# Sequence variants of a minibinder against an RloB domain-containing protein

The target is an RloB domain-containing protein from Pseudonocardiaceae.

Target sequence: MGRYPSCSRTDSPKQSGALMARRENSQSRREGRDQKIRPGHVLIVCGAEATEIDYLSGFKEKHRARIKLKGKVDSPENLVMYAKRIFSPDEFDAVWCVVDVDHFDIGAAERAAQRAGVELAVSNPCFEVWLLLHFTEHRAYVTDGKAACALVARHVPGYDKTKLDYAQFHAGVEKAVQRAKALEPGNPSTGVWRLVEAVLRR

Starting binder: NDDDLPLERVFDGDSGKVTLSLRGRGTREREIERYREALRRLGGDPEDPSPRPAAQLRRQAAAMLREAEAQ

The predicted pose of the binder on its target:
Amino acid sequence: MGRYPSCSRTDSPKQSGALMARRENSQSRREGRDQKIRPGHVLIVCGAEATEIDYLSGFKEKHRARIKLKGKVDSPENLVMYAKRIFSPDEFDAVWCVVDVDHFDIGAAERAAQRAGVELAVSNPCFEVWLLLHFTEHRAYVTDGKAACALVARHVPGYDKTKLDYAQFHAGVEKAVQRAKALEPGNPSTGVWRLVEAVLRR
Amino acid sequence: NDDDLPLERVFDGDSGKVTLSLRGRGTREREIERYREALRRLGGDPEDPSPRPAAQLRRQAAAMLREAEAQ
Repeated sequence: MGRYPSCSRTDSPKQSGALMARRENSQSRREGRDQKIRPGHVLIVCGAEATEIDYLSGFKEKHRARIKLKGKVDSPENLVMYAKRIFSPDEFDAVWCVVDVDHFDIGAAERAAQRAGVELAVSNPCFEVWLLLHFTEHRAYVTDGKAACALVARHVPGYDKTKLDYAQFHAGVEKAVQRAKALEPGNPSTGVWRLVEAVLRR
Repeated sequence: NDDDLPLERVFDGDSGKVTLSLRGRGTREREIERYREALRRLGGDPEDPSPRPAAQLRRQAAAMLREAEAQ
């Protein structure tokens, strides 16, 4: 007794297969010498929620990532259609929508994204699942956004989703990716790790 | 989606500038509802002076709502 396991999910990240889940990532279409000269930007479209806007803006700044971020008040399916409408292959290497399951038919958004060549980062029930994974594993059912915020607040004193400080999450990004890969589809889950890897591998 | 849809204002997180989606000429009631929904999604205090991108968007949305209501 008393053995400290160094990392229970070390084997999962080493299986590289999870890193290659990006079917529609333009980076996979650009493998080759020309793609190393000057990568384009990654277009990210999200809802007009303070949490995602402040998180992704801070992520961009701290990693010096080539991200163009747009927020739009709309449903997940309409965010996908908007992203397709403004996508330009001359400017962008990939296009992503960041969406929550919420009360929408996420299946329609997923089908639209596949048809449009838009990558979809889905968090179930909400983006705070991704935030929580910066600090801890979590596999238990998460009822809604309020419950998810309460879980995050255990690790971020005074957490306020309208005043997100990315600096408090930055150190946990790598572990968040590992923990998100270990989650099964459903509740809770988050595909934001796919977006993070797509951006950081450039 | 209709390619000839009216100009949309969207948030531009890259520049920190606020661009709200304008879905068309619609009625003032539709415009007011759009700004209320933006404030709902952003949450928080619309008078928060923070330079954070979401706070900037919140202040601008609140100002636009006030202008639309004063019509």

All structures here are computed, and every binding outcome is inferred from them rather than measured.

## 1. Mutant R34L

R34L is a probable large improvement in predicted binding, and it becomes the parent, the design on which the next mutant is built. Neither arginine nor leucine at this position in the binder's first helix holds a steady contact with the target, so contacts do not explain the gain. Leucine may instead stabilize the binder's fold.

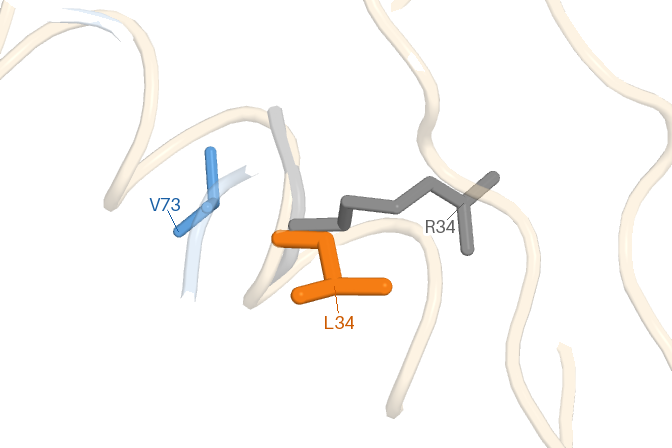
R34L near target Val73, with the old side chain gray, the new one orange and the target blue. Throughout, dashed lines are the polar contacts of just the one model drawn; the text counts only contacts that most of the models share.

## 2. Mutant D48H

Swapping in D48H is predicted to leave a far weaker binder, so the parent stays. Binder Asp48 lies in a loop and only grazes target Lys163, yet with histidine the complex cannot be modelled reliably. Losing a negative charge near that lysine may contribute.

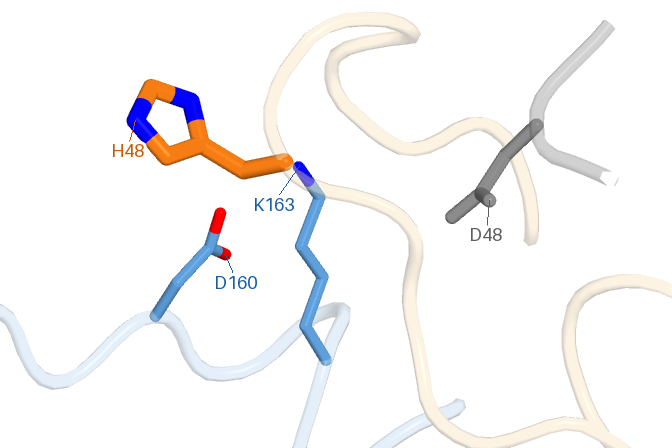
D48H overlaid on the parent's pose, near target Asp160 and Lys163.

## 3. Mutant L22Y

The modelled interaction of L22Y loses strength against the parent, and the mutation is dropped. Leu22, on the binder's second strand, brushes target Val73, whereas tyrosine makes no lasting contact. The binder shifts, perhaps to accommodate the ring: its Val10 and Asp14 settle against target Lys72 and Lys68, respectively, while its Leu57 leaves target Ile53.

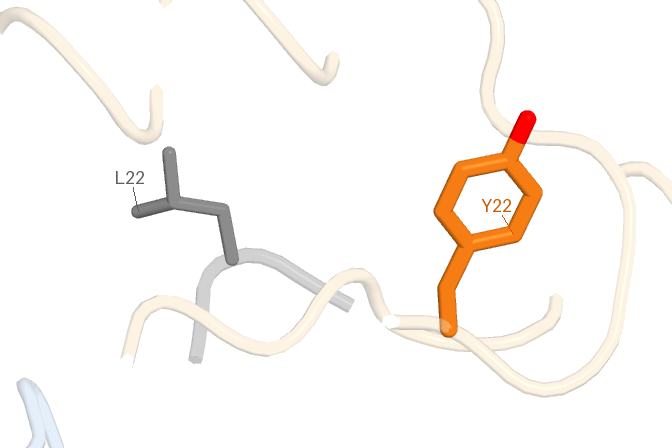
L22Y with the parent overlaid on the new pose and no target residue close enough to draw.

## 4. Mutant G16H

G16H is a probable wash in predicted binding and is not kept. Gly16, in a binder loop, lightly touches target Glu61, while His16 forms a hydrogen bond through its backbone to target Lys60. That bond does not use the imidazole ring, which may be why the added side chain earns nothing.

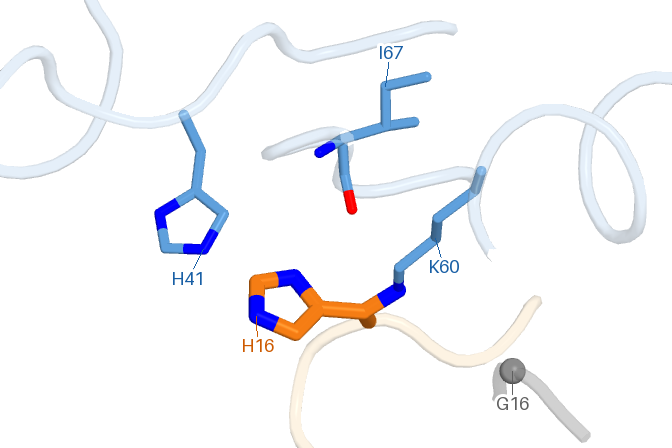
G16H near target His41, Lys60 and Ile67.

## 5. Mutant G13V/K17R

Swapping in G13V/K17R is expected to give a stronger binder, and both mutations are carried forward. Gly13, on the binder's first strand, has no steady contact in the parent. Valine rests against target Ile53, Leu69 and Lys70 and makes a backbone hydrogen bond with Leu69, while binder Val10 gains packing against target Lys72. On the binder's second strand, Lys17 skims target Lys60, and Arg17 has no stable partner.

Valine is hydrophobic and favors strands, making it a plausible source of the gain, but neither mutation is tested alone.

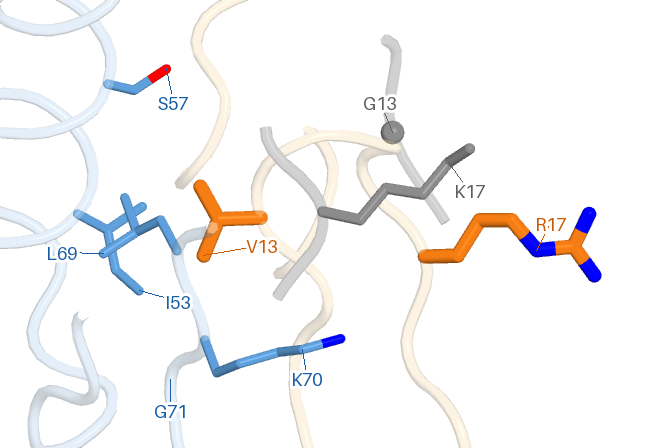
G13V/K17R with target Ile53, Ser57, Leu69, Lys70 and Gly71.

## 6. Mutant L42V/P53N

The predicted interaction of L42V/P53N is far weaker than the parent's, and the pair is discarded. Binder Leu42, in the first helix, lies against target Ala50, and binder Pro53, in the second, against target Ser57. The mutant has no dependable placement. Valine shortens a hydrophobic side chain and asparagine replaces a rigid ring with a polar group, so either or both could be responsible.

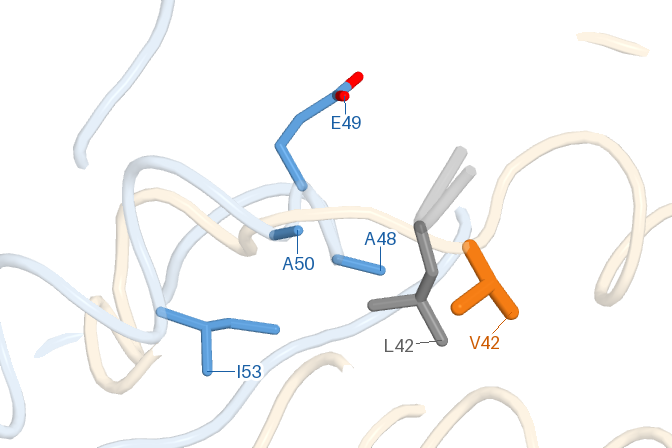
L42V overlaid on the parent's pose, near target Ala48, Glu49, Ala50 and Ile53.

## 7. Mutant R58W

R58W is a probable severe impairment of predicted binding, so Arg58 stays. From the binder's second helix, this arginine hydrogen-bonds to the backbone of target Thr162, while tryptophan finds no steady contact.

The binder moves, suggesting that the bond helps to orient it. Its Glu8, Phe11 and Glu37 lose their packing against target Lys72, Ala48 and Val73, respectively. Binder Asp2 now meets Val73, but binder Asp3 and Glu8 approach the like charge of target Asp74.

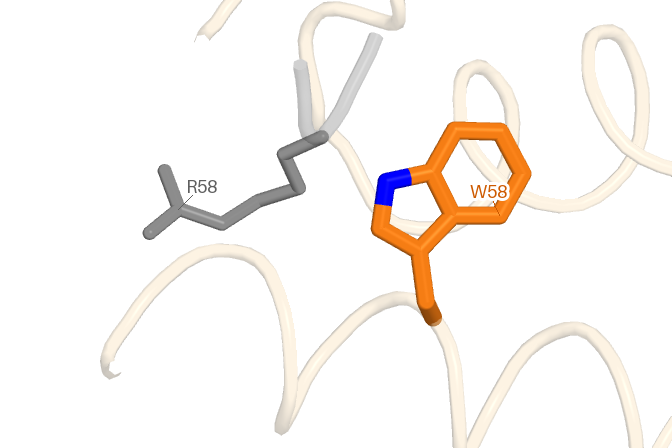
R58W with the parent overlaid on the new pose and no target residue within drawing range.

## 8. Mutant R41I

Swapping in R41I is predicted to strengthen binding, and this mutant becomes the parent. Arg41, in the binder's first helix, hydrogen-bonds to the backbone of target Gly47 and Asp74 and leans on Ala48 and Val73. Isoleucine gives up those bonds and sits against target Glu49 and Val73, while binder Phe11 gains contact with target Cys46 and Gly47. Compact nonpolar packing appears to be worth more here than the polar bonds.

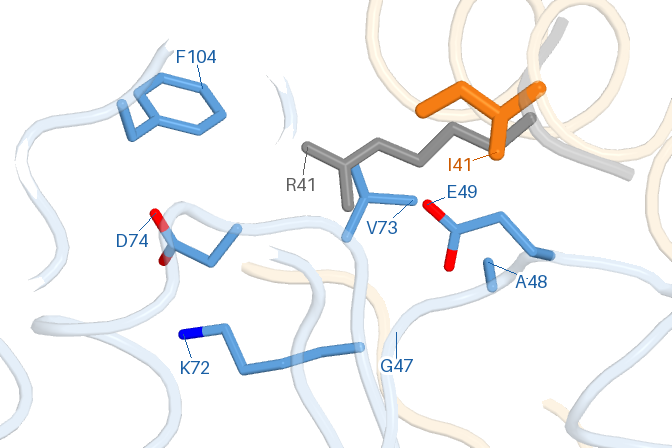
R41I among target residues including Gly47, Ala48, Glu49, Val73 and Asp74.

## 9. Mutant L42W

The computed interaction of L42W loses a great deal of strength, and the parent is retained. Binder Leu42 contacts target Ala50. Tryptophan keeps that contact, reaches target Ala48 and Ile53, and hydrogen-bonds to the Ala48 backbone, while binder Leu57 also meets Ile53. These added contacts do not explain the loss, though the bulky indole may strain the helix's packing.

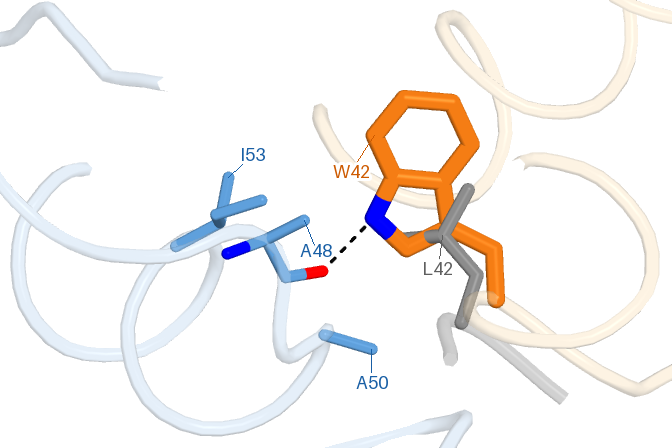
L42W beside target Ala48, Ala50 and Ile53.

## 10. Mutant R9Q/D48W

R9Q/D48W is a probable major setback for predicted binding, and neither mutation is kept. Arg9, on the binder's first strand, only skirts target Ala48 and Gly71 through Val73, and binder Asp48 grazes target Lys163. The mutant cannot be placed with confidence. Its resemblance to D48H suggests that losing the aspartate matters, although R9Q may also contribute.

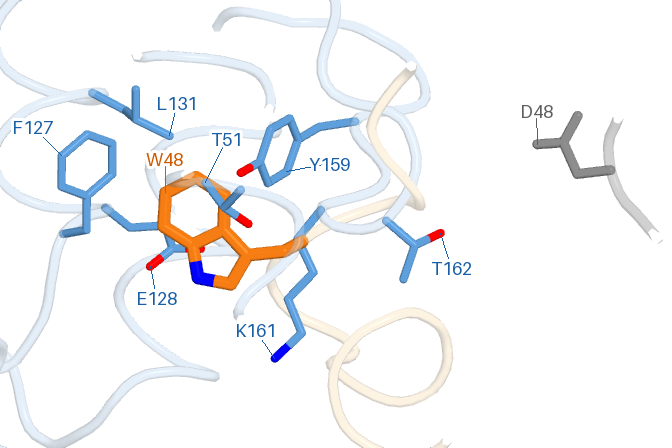
D48W overlaid on the parent's pose, near target residues including Phe127, Tyr159, Lys161 and Thr162.

## 11. Mutant R9Y

Swapping in R9Y is expected to leave an about equally good binder, so the parent is unchanged. Like arginine, binder Tyr9 makes only glancing contact with target Gly71, Lys72 and Val73. The positive charge seems dispensable, and the aromatic ring adds no firm packing.

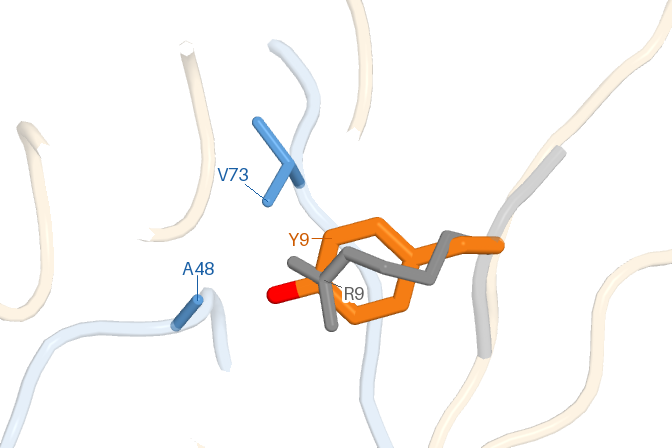
R9Y beside target Ala48 and Val73.

## 12. Mutant G43Y

The modelled interaction of G43Y falls far below the parent's, so glycine stays. Gly43, in a binder loop, just reaches target Thr162, and tyrosine leaves the binding arrangement uncertain. The loop may need backbone angles that favor glycine, or it may lack room for a ring.

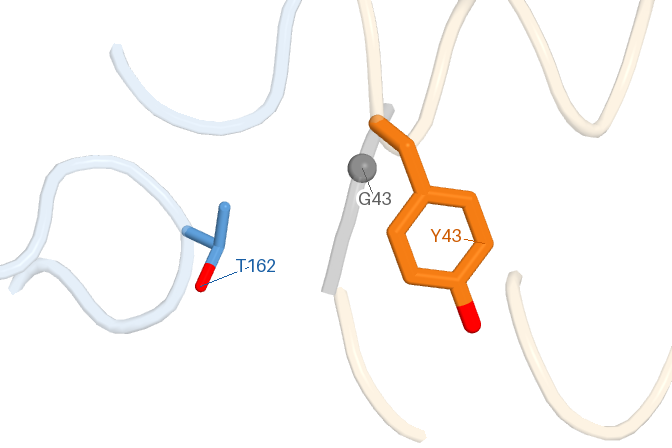
G43Y overlaid on the parent's pose, near target Thr162.

## 13. Mutant A54F

A54F is a probable large impairment of predicted binding and is set aside. Ala54, in the binder's second helix, nestles against target Ala50 while its backbone hydrogen-bonds to target Asp54. Phenylalanine yields no reliable complex, plausibly because so close an approach leaves room for little more than a methyl group.

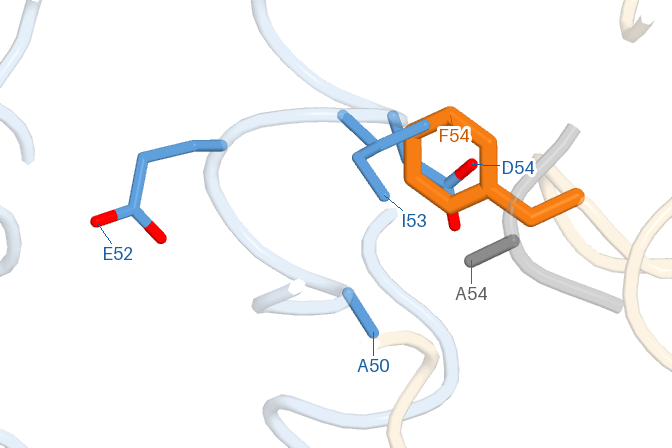
A54F overlaid on the parent's pose, near target Ala50, Glu52, Ile53 and Asp54.

## 14. Mutant R23H/A54E

Swapping in R23H/A54E is predicted to give a much weaker binder, and the parent stands. Arg23, on the binder's second strand, has no steady target contact, whereas binder Ala54 meets target Ala50 and Asp54. The mutant has no well-defined placement. Glutamate would add bulk and a like charge beside Asp54, which fits the crowding inferred from A54F, but its effect is not separated from that of R23H.

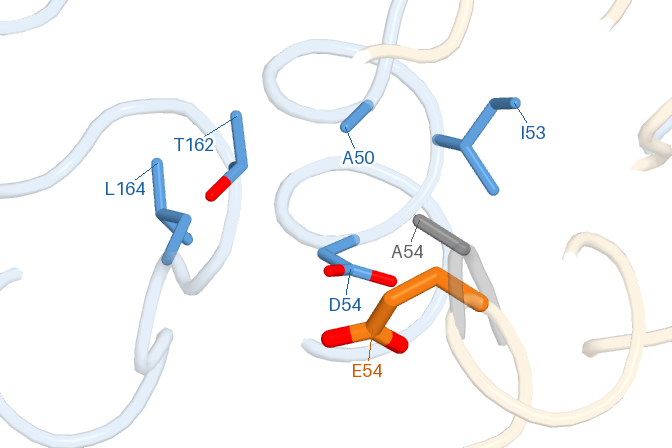
A54E overlaid on the parent's pose, near target Ala50, Ile53, Asp54, Thr162 and Leu164.

## 15. Mutant P53F

The predicted interaction of P53F loses much of the parent's strength, so proline is retained. Binder Pro53 rests on target Ser57, and with phenylalanine no trustworthy complex emerges. Proline may both start the second helix and fit a space too shallow for a phenyl ring, a reading compatible with L42V/P53N.

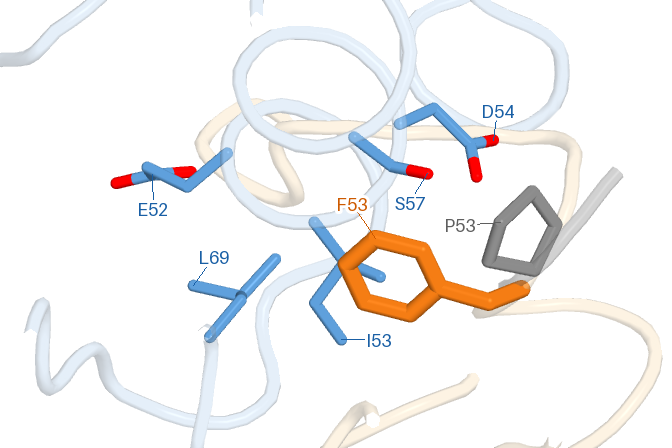
P53F overlaid on the parent's pose, near target Glu52, Ile53, Asp54, Ser57 and Leu69.

## 16. Mutant R9L

R9L is a probable improvement in predicted binding and is kept. Where binder Arg9 only brushes the target, leucine packs against target Val73 and forms a backbone-to-backbone hydrogen bond with it. In exchange, binder Phe11, Asp12 and Ile41 lose packing against target Lys72, Lys70 and Val73, respectively. Since tyrosine brings no gain, a medium aliphatic side chain may be what lets the strand settle closer.

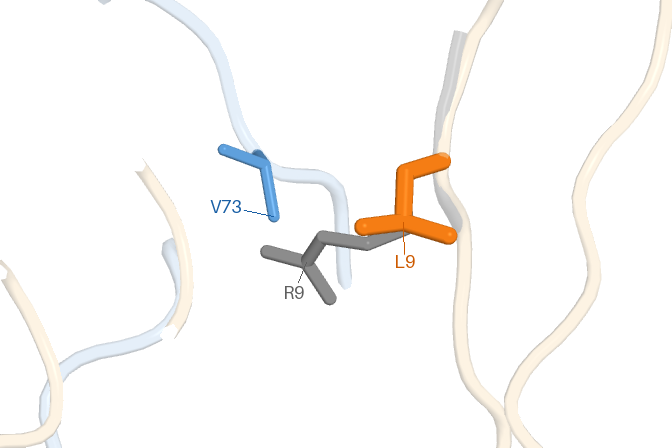
R9L beside target Val73.

## The resulting design and the target's preferences

The best design carries R9L/G13V/K17R/R34L/R41I. It is predicted to bind far better than the starting binder, and its interface is modelled with confidence.

Final binder: NDDDLPLELVFDVDSGRVTLSLRGRGTREREIELYREALRILGGDPEDPSPRPAAQLRRQAAAMLREAEAQ

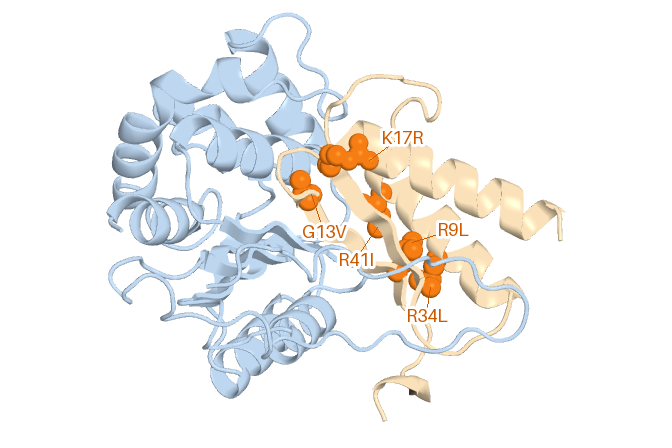
The final complex, with the target pale blue, the binder pale orange and side chains that differ from the start as orange spheres.

The predictions favor a first strand whose hydrophobic Leu9, Phe11 and Val13 pack against the target and pair with its backbone at Val73, Gly71 and Leu69. Acidic residues complement the basic surface alongside: binder Glu8 forms salt bridges with target Lys72 and Arg85, and binder Asp12 with target Lys70.

In the binder's first helix, they favor medium aliphatic side chains: Ile41 and Leu42 over the target's Ala48 to Ala50 loop, and Leu34, which makes no steady target contact. Further along the binder, Arg52 forms a salt bridge with target Asp54, compact Pro53 and Ala54 appear to allow a close approach, and Arg58 donates a hydrogen bond to the backbone of target Thr162.

The predictions disfavor large aromatic side chains at binder positions 22, 42, 43, 53, 54 and 58. They also favor keeping the binder's loop residues Gly43 and Asp48, even though both make only faint contact with the target.